# A minibinder against the putative mRNA interferase YoeB

An arginine projects from a helix of YoeB, a putative bacterial mRNA interferase, offering both a charged tip and a long hydrocarbon stem. It belongs to a site that mixes charged and nonpolar side chains across helices, a strand and a loop. The designs below are variants of a 70-residue helical minibinder directed at this target.

Target sequence: MKTKQRESVFQPEFREDLRYWVETDRKIALRVLDLVEAIMREPFSGIGKPEPLKYLASGTWSRRLTQEHRIVYLVRDDRIDFLQARYHY

Starting binder sequence: PKTAADLLVEYFHSRGMTVFEVMRTFNSAYRRVVDESSDDDDEDEDDEKLLSIAEMAYDVIDKYTRLLNQ

All structures and binding outcomes here are computed, and none has been tested by experiment. Each design is made from, and compared with, the best so far, called the incumbent.

Design 1. Arg31→Ala in the binder's second helix, together with Ala54→Thr in its third, brings a predicted loss of affinity. One change removes a positive charge and the other adds a branched side chain. Neither this design nor the starting binder can be placed reliably on the target, so contacts cannot assign the blame.

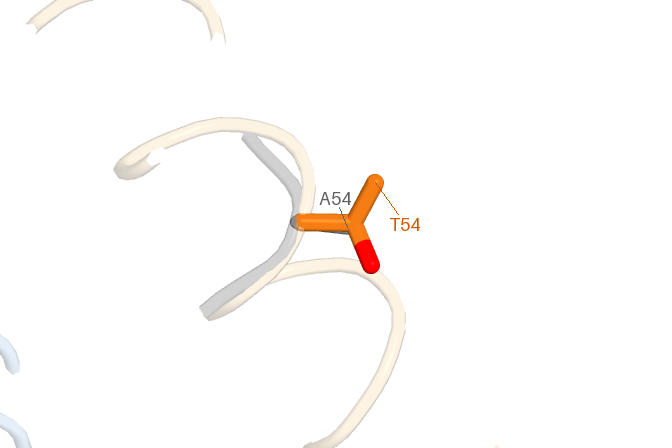
Ala54→Thr, with the old binder laid onto the new pose, the old side chain gray and the new one orange; target residues, blue in close-ups, are here too distant to be drawn. Dashes in these pictures mark polar contacts in a single prediction; some don't hold up in repeat predictions, and the text doesn't count them.

Design 2. Next to the incumbent, the Leu50→Phe variant is predicted to bind worse. An aromatic ring replaces a smaller aliphatic side chain in the third helix, but the binding geometry is uncertain for both, and the cause stays open.

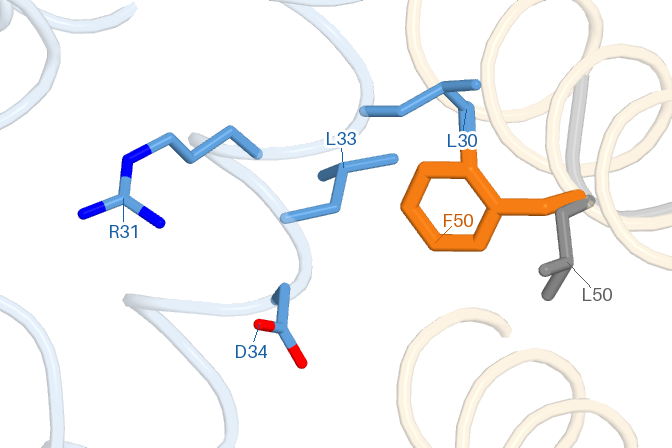
Leu50→Phe with target Leu30, Arg31, Leu33 and Asp34, the old binder laid onto the new pose.

Design 3. Put simply, Tyr58→His is expected to make the binder hold the target less tightly. This third-helix position receives a smaller, more polar ring. Lost nonpolar surface could matter, though there is no dependable model of the complex to show it.

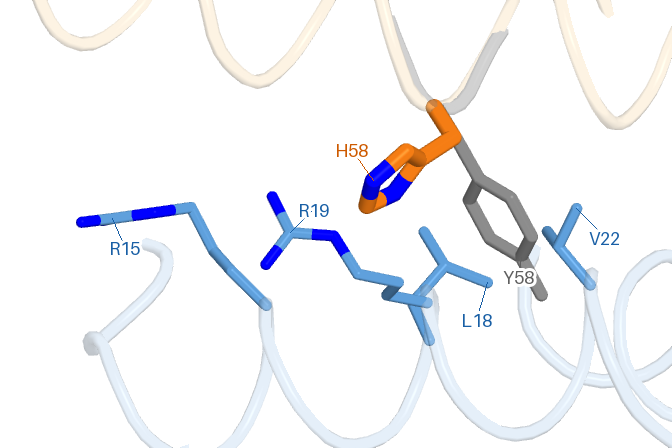
Tyr58→His with target Arg15, Leu18, Arg19 and Val22, the old binder superposed on the new pose.

Design 4. When introduced near the binder's C terminus, Asn69→Tyr has little effect on predicted binding. The placement on the target is as unsettled with the ring as with the amide, and the change is not kept.

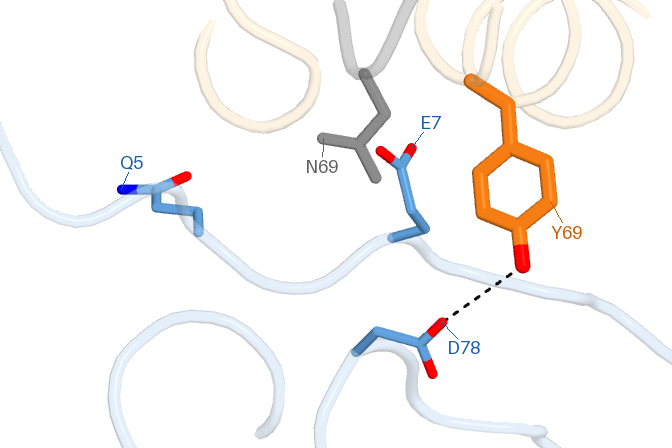
Asn69→Tyr with target Gln5, Glu7 and Asp78.

Design 5. Adding Leu50→Tyr and Asp59→Pro to the third helix is predicted to weaken binding. Proline lacks the backbone NH that a helix needs and may distort it, but the two changes are not separated and no trustworthy contacts are available. The starting binder remains the incumbent.

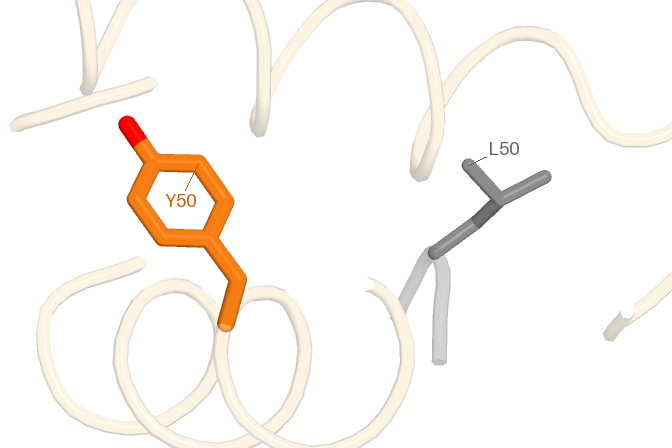
Leu50→Tyr, the old binder laid onto the new pose, with no target residue near enough to draw.

Design 6. For the Asp47→Thr variant, the modelled interface binds far better. The binder now takes a well-defined position, in which Thr47, early in the third helix, rests against target Glu23 and forms a hydrogen bond with target Arg26. An aspartate in this place would bring its negative charge close to that glutamate, so the neutral threonine plausibly removes a repulsion while still offering the arginine an oxygen. This design becomes the incumbent.

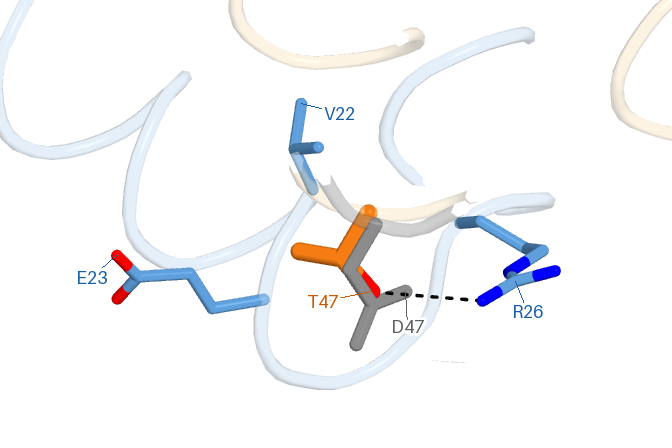
Asp47→Thr with target Val22, Glu23 and Arg26.

Design 7. Glu55→Ala brings a large predicted loss of affinity. Binder Glu55, midway along the third helix, forms a salt bridge with target Arg19. Alanine cannot do so, and the complex no longer has a reliable arrangement, which suggests that this ion pair helps to locate the binder. The glutamate stays.

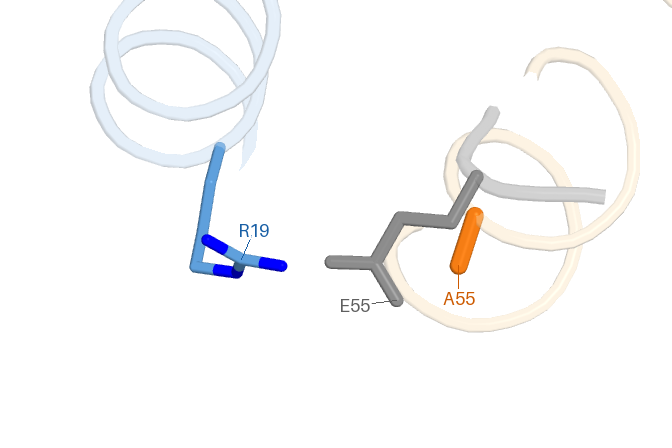
Glu55→Ala with target Arg19.

Design 8. Compared with the incumbent, the Glu43→Lys variant is computed to bind worse. Either side chain, near the start of the third helix, only grazes target Arg26. Elsewhere, binder Met23 and Ile61 gain contact with target Val36 and Met40, and binder Arg24 pairs with target Glu37, while binder Phe20 leaves target Gln5. These shifts do not explain the decline, though a positive charge near the arginine might. The change is dropped.

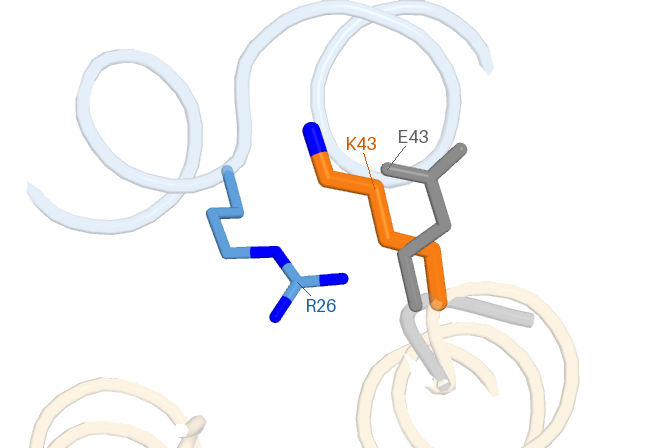
Glu43→Lys with target Arg26.

Design 9. In short, Asp46→Val is predicted to make the binder stick more tightly. In the third helix, Asp46 hardly reaches target Arg26, whereas valine packs against it, probably using the arginine's hydrocarbon stem. That arginine also gains a salt bridge with binder Glu43, while losing contact with binder Tyr30 and a hydrogen bond with binder Ser37. Further off, binder Met23 meets target Val36 and binder Ile61 meets target Met40. Val46 is carried forward with Thr47.

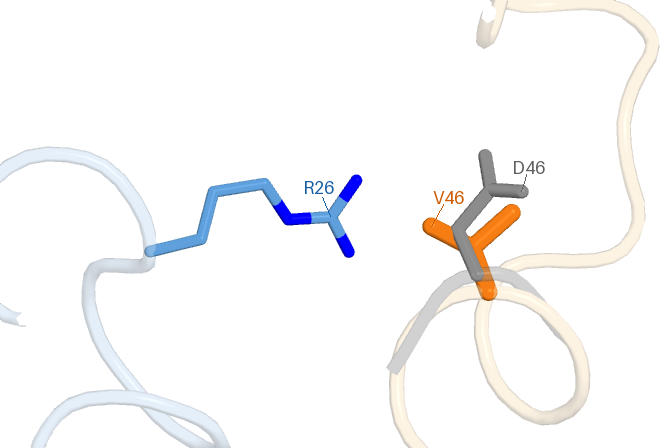
Asp46→Val with target Arg26.

Design 10. When introduced into the third helix, Ala54→Glu severely impairs predicted binding. The alanine's methyl group lies against target Leu18, a spot that seems to have neither room nor a polar partner for a carboxylate. The variant adopts a different pose, with its glutamate merely brushing target Leu56. Alanine is retained.

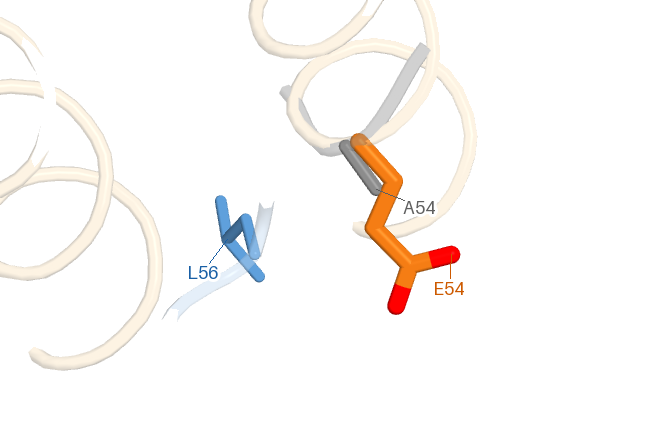
Ala54→Glu with target Leu56, the old binder laid onto the new pose.

Design 11. Adding Asp62→Glu is expected to make binding much tighter. Binder Asp62, in the third helix, sits near the like charge of target Glu7. One methylene longer, glutamate lies against target Val9 and Phe10, accepts a hydrogen bond from the Phe10 backbone and forms a salt bridge with target Arg15. Since the charge is unchanged, reach is the likely difference. Binder Tyr30 also shifts from target Leu33 to Arg26, and binder Tyr58 gains a hydrogen bond to that leucine's backbone, while binder Val19 and Arg31 part from target Gln5 and Asp34. Glu62 joins the incumbent.

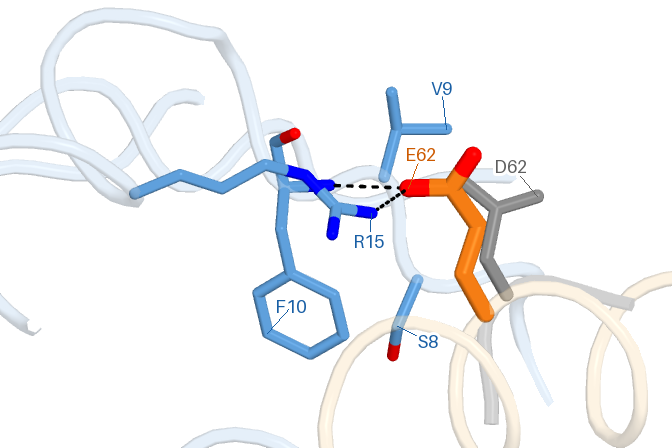
Asp62→Glu with target Ser8, Val9, Phe10 and Arg15.

Design 12. For the Glu62→Gln variant, the predicted interface binds about as well. Glutamine keeps the packing against target Val9 and Phe10 and the backbone hydrogen bond, and it meets target Arg15 with a hydrogen bond in place of the salt bridge. Length and hydrogen bonding thus appear to count for more here than charge. The incumbent keeps Glu62.

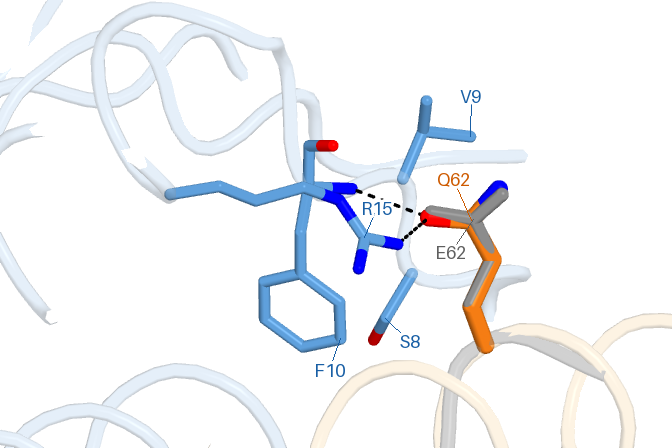
Glu62→Gln with target Ser8, Val9, Phe10 and Arg15.

Design 13. Thr65→Val carries a predicted loss of affinity. Late in the third helix, Thr65 touches target Glu7 and forms a hydrogen bond with the backbone of target Ser8. Valine, similar in shape but without the hydroxyl, contacts target Gln5 instead. Binder Tyr30 regains target Leu33, but binder Tyr58 loses its hydrogen bond there and binder Val19 leaves target Met40. It is unclear which of these shifts, if any, is responsible, and threonine stays.

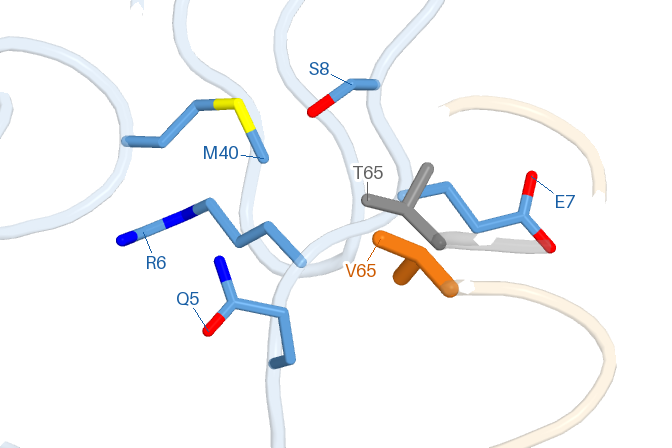
Thr65→Val with target Gln5, Arg6, Glu7, Ser8 and Met40.

Design 14. Beside the incumbent, the variant with Asn27→Ile and Glu43→Asp is predicted to bind about equally well. In the second helix, isoleucine keeps the asparagine's contact with target Leu33 and adds target Glu37, while the shorter Asp43 gives up the salt bridge to target Arg26. Other contacts are traded too: binder Arg31 pairs with target Asp34, for example, and binder Met23 leaves target Met40. Gains and losses may cancel, or both may be small. The incumbent stands.

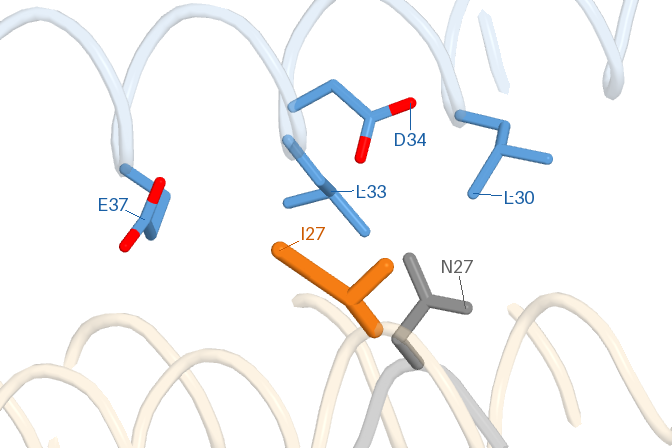
Asn27→Ile with target Leu30, Leu33, Asp34 and Glu37.

Design 15. Put simply, Asn27→Ile with Tyr58→Leu gives a tighter predicted hold on the target. Binder Ile27 again spans target Leu33 and Glu37. Binder Leu58 keeps the tyrosine's contacts with target Phe10, Phe14 and Leu18 and adds Arg15, but gives up Leu33, Val36 and the backbone hydrogen bond. Binder Tyr30 gains target Leu33, binder Arg31 pairs with target Asp34, and binder Met23 leaves target Met40. Leucine may fit this nonpolar patch more comfortably than tyrosine, but neither change is tested alone, so the credit goes to the pair. Both are carried forward.

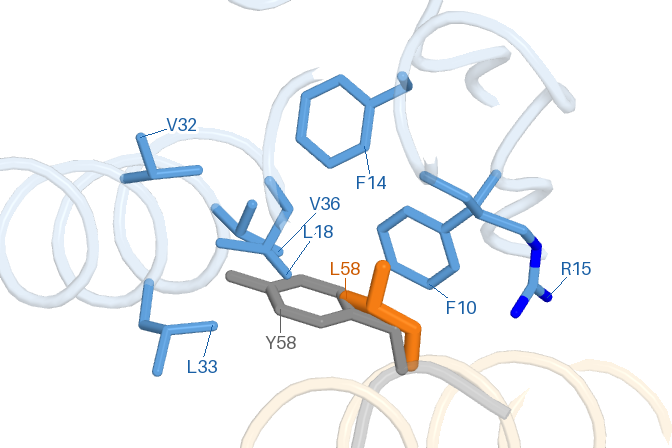
Tyr58→Leu with target Phe10, Phe14, Arg15, Leu18, Val32, Leu33 and Val36.

Design 16. When introduced into this binder, Thr65→Gly leaves computed binding about the same. Glycine loses the hydrogen bond to target Ser8 and scarcely meets target Glu7. Binder Arg66 also lets go of that glutamate, but binder Asn69 moves its hydrogen bond there from target Gln5, and binder Met23 regains target Met40. The threonine's contacts seem dispensable in this setting, although the incumbent keeps it.

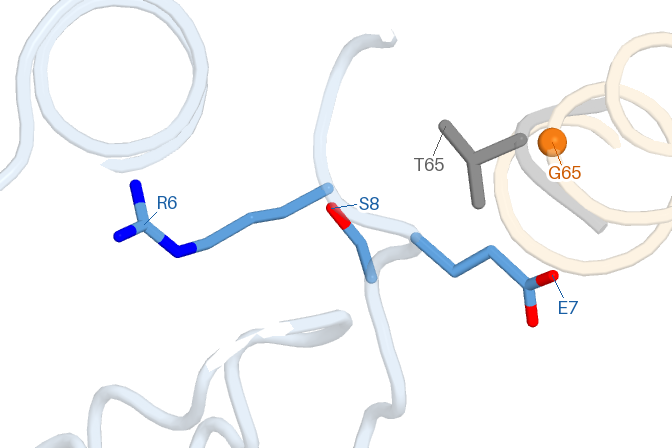
Thr65→Gly with target Arg6, Glu7 and Ser8.

Design 17. Adding Phe20→Asp and Thr65→Leu is expected to make little difference to binding. In the second helix, Phe20 lies against target Met40 and Arg41, whereas aspartate only skims target Glu37 and Arg41. Binder Leu65 lacks the threonine's hydrogen bond but spreads over target Gln5, Glu7 and Ser8. Its extra packing may offset the lost ring, or both positions may be tolerant. Neither change is kept.

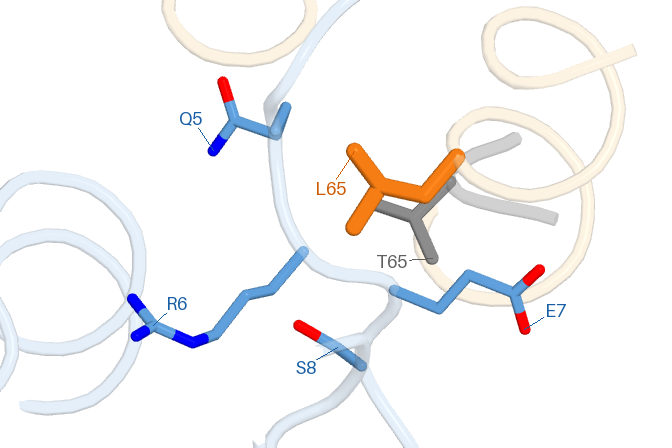
Thr65→Leu with target Gln5, Arg6, Glu7 and Ser8.

The best of the series is design 15, which carries Asn27→Ile, Asp46→Val, Asp47→Thr, Tyr58→Leu and Asp62→Glu. Its interface is modelled with confidence, and it is predicted to bind far better than the starting binder.

Final binder sequence: PKTAADLLVEYFHSRGMTVFEVMRTFISAYRRVVDESSDDDDEDEVTEKLLSIAEMALDVIEKYTRLLNQ

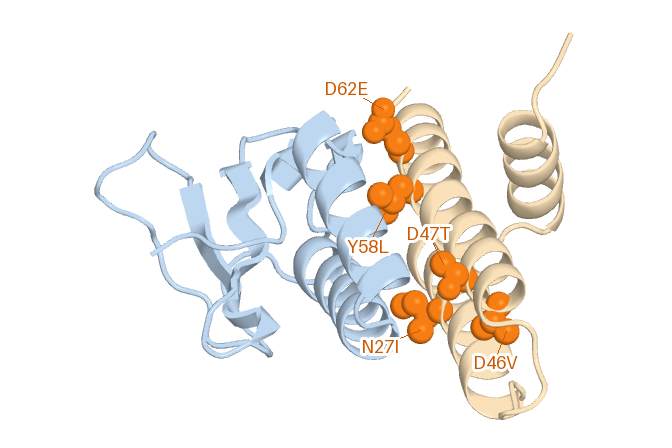
The final complex, with the target pale blue, the binder pale orange and the side chains that differ from the start as orange spheres.

The predictions favor a binder whose third helix runs from target Arg26 to the strand bearing target Phe10. At the arginine end, they prefer a nonpolar side chain at binder position 46 and a small, neutral hydrogen-bonding one at 47. In the middle, they favor a small Ala54 against target Leu18, and Glu55 paired with target Arg19. At the strand, binder position 62 needs the reach and hydrogen bonding of glutamate or glutamine. Binder Leu58, on the patch around target Phe10 and Phe14, is favored in combination with binder Ile27, which joins its second-helix neighbors Met23 and Tyr30 over target Leu33.

The predictions disfavor aspartate at binder positions 46, 47 and 62, lysine at 43 and, most strongly among the rejected changes, glutamate at 54 or alanine at 55. Position 65 is more forgiving, though valine fares worse there. Although this site is rich in arginine, acidic side chains appear to help where they can reach a partner, and to hinder where they face a target carboxylate or a nonpolar surface.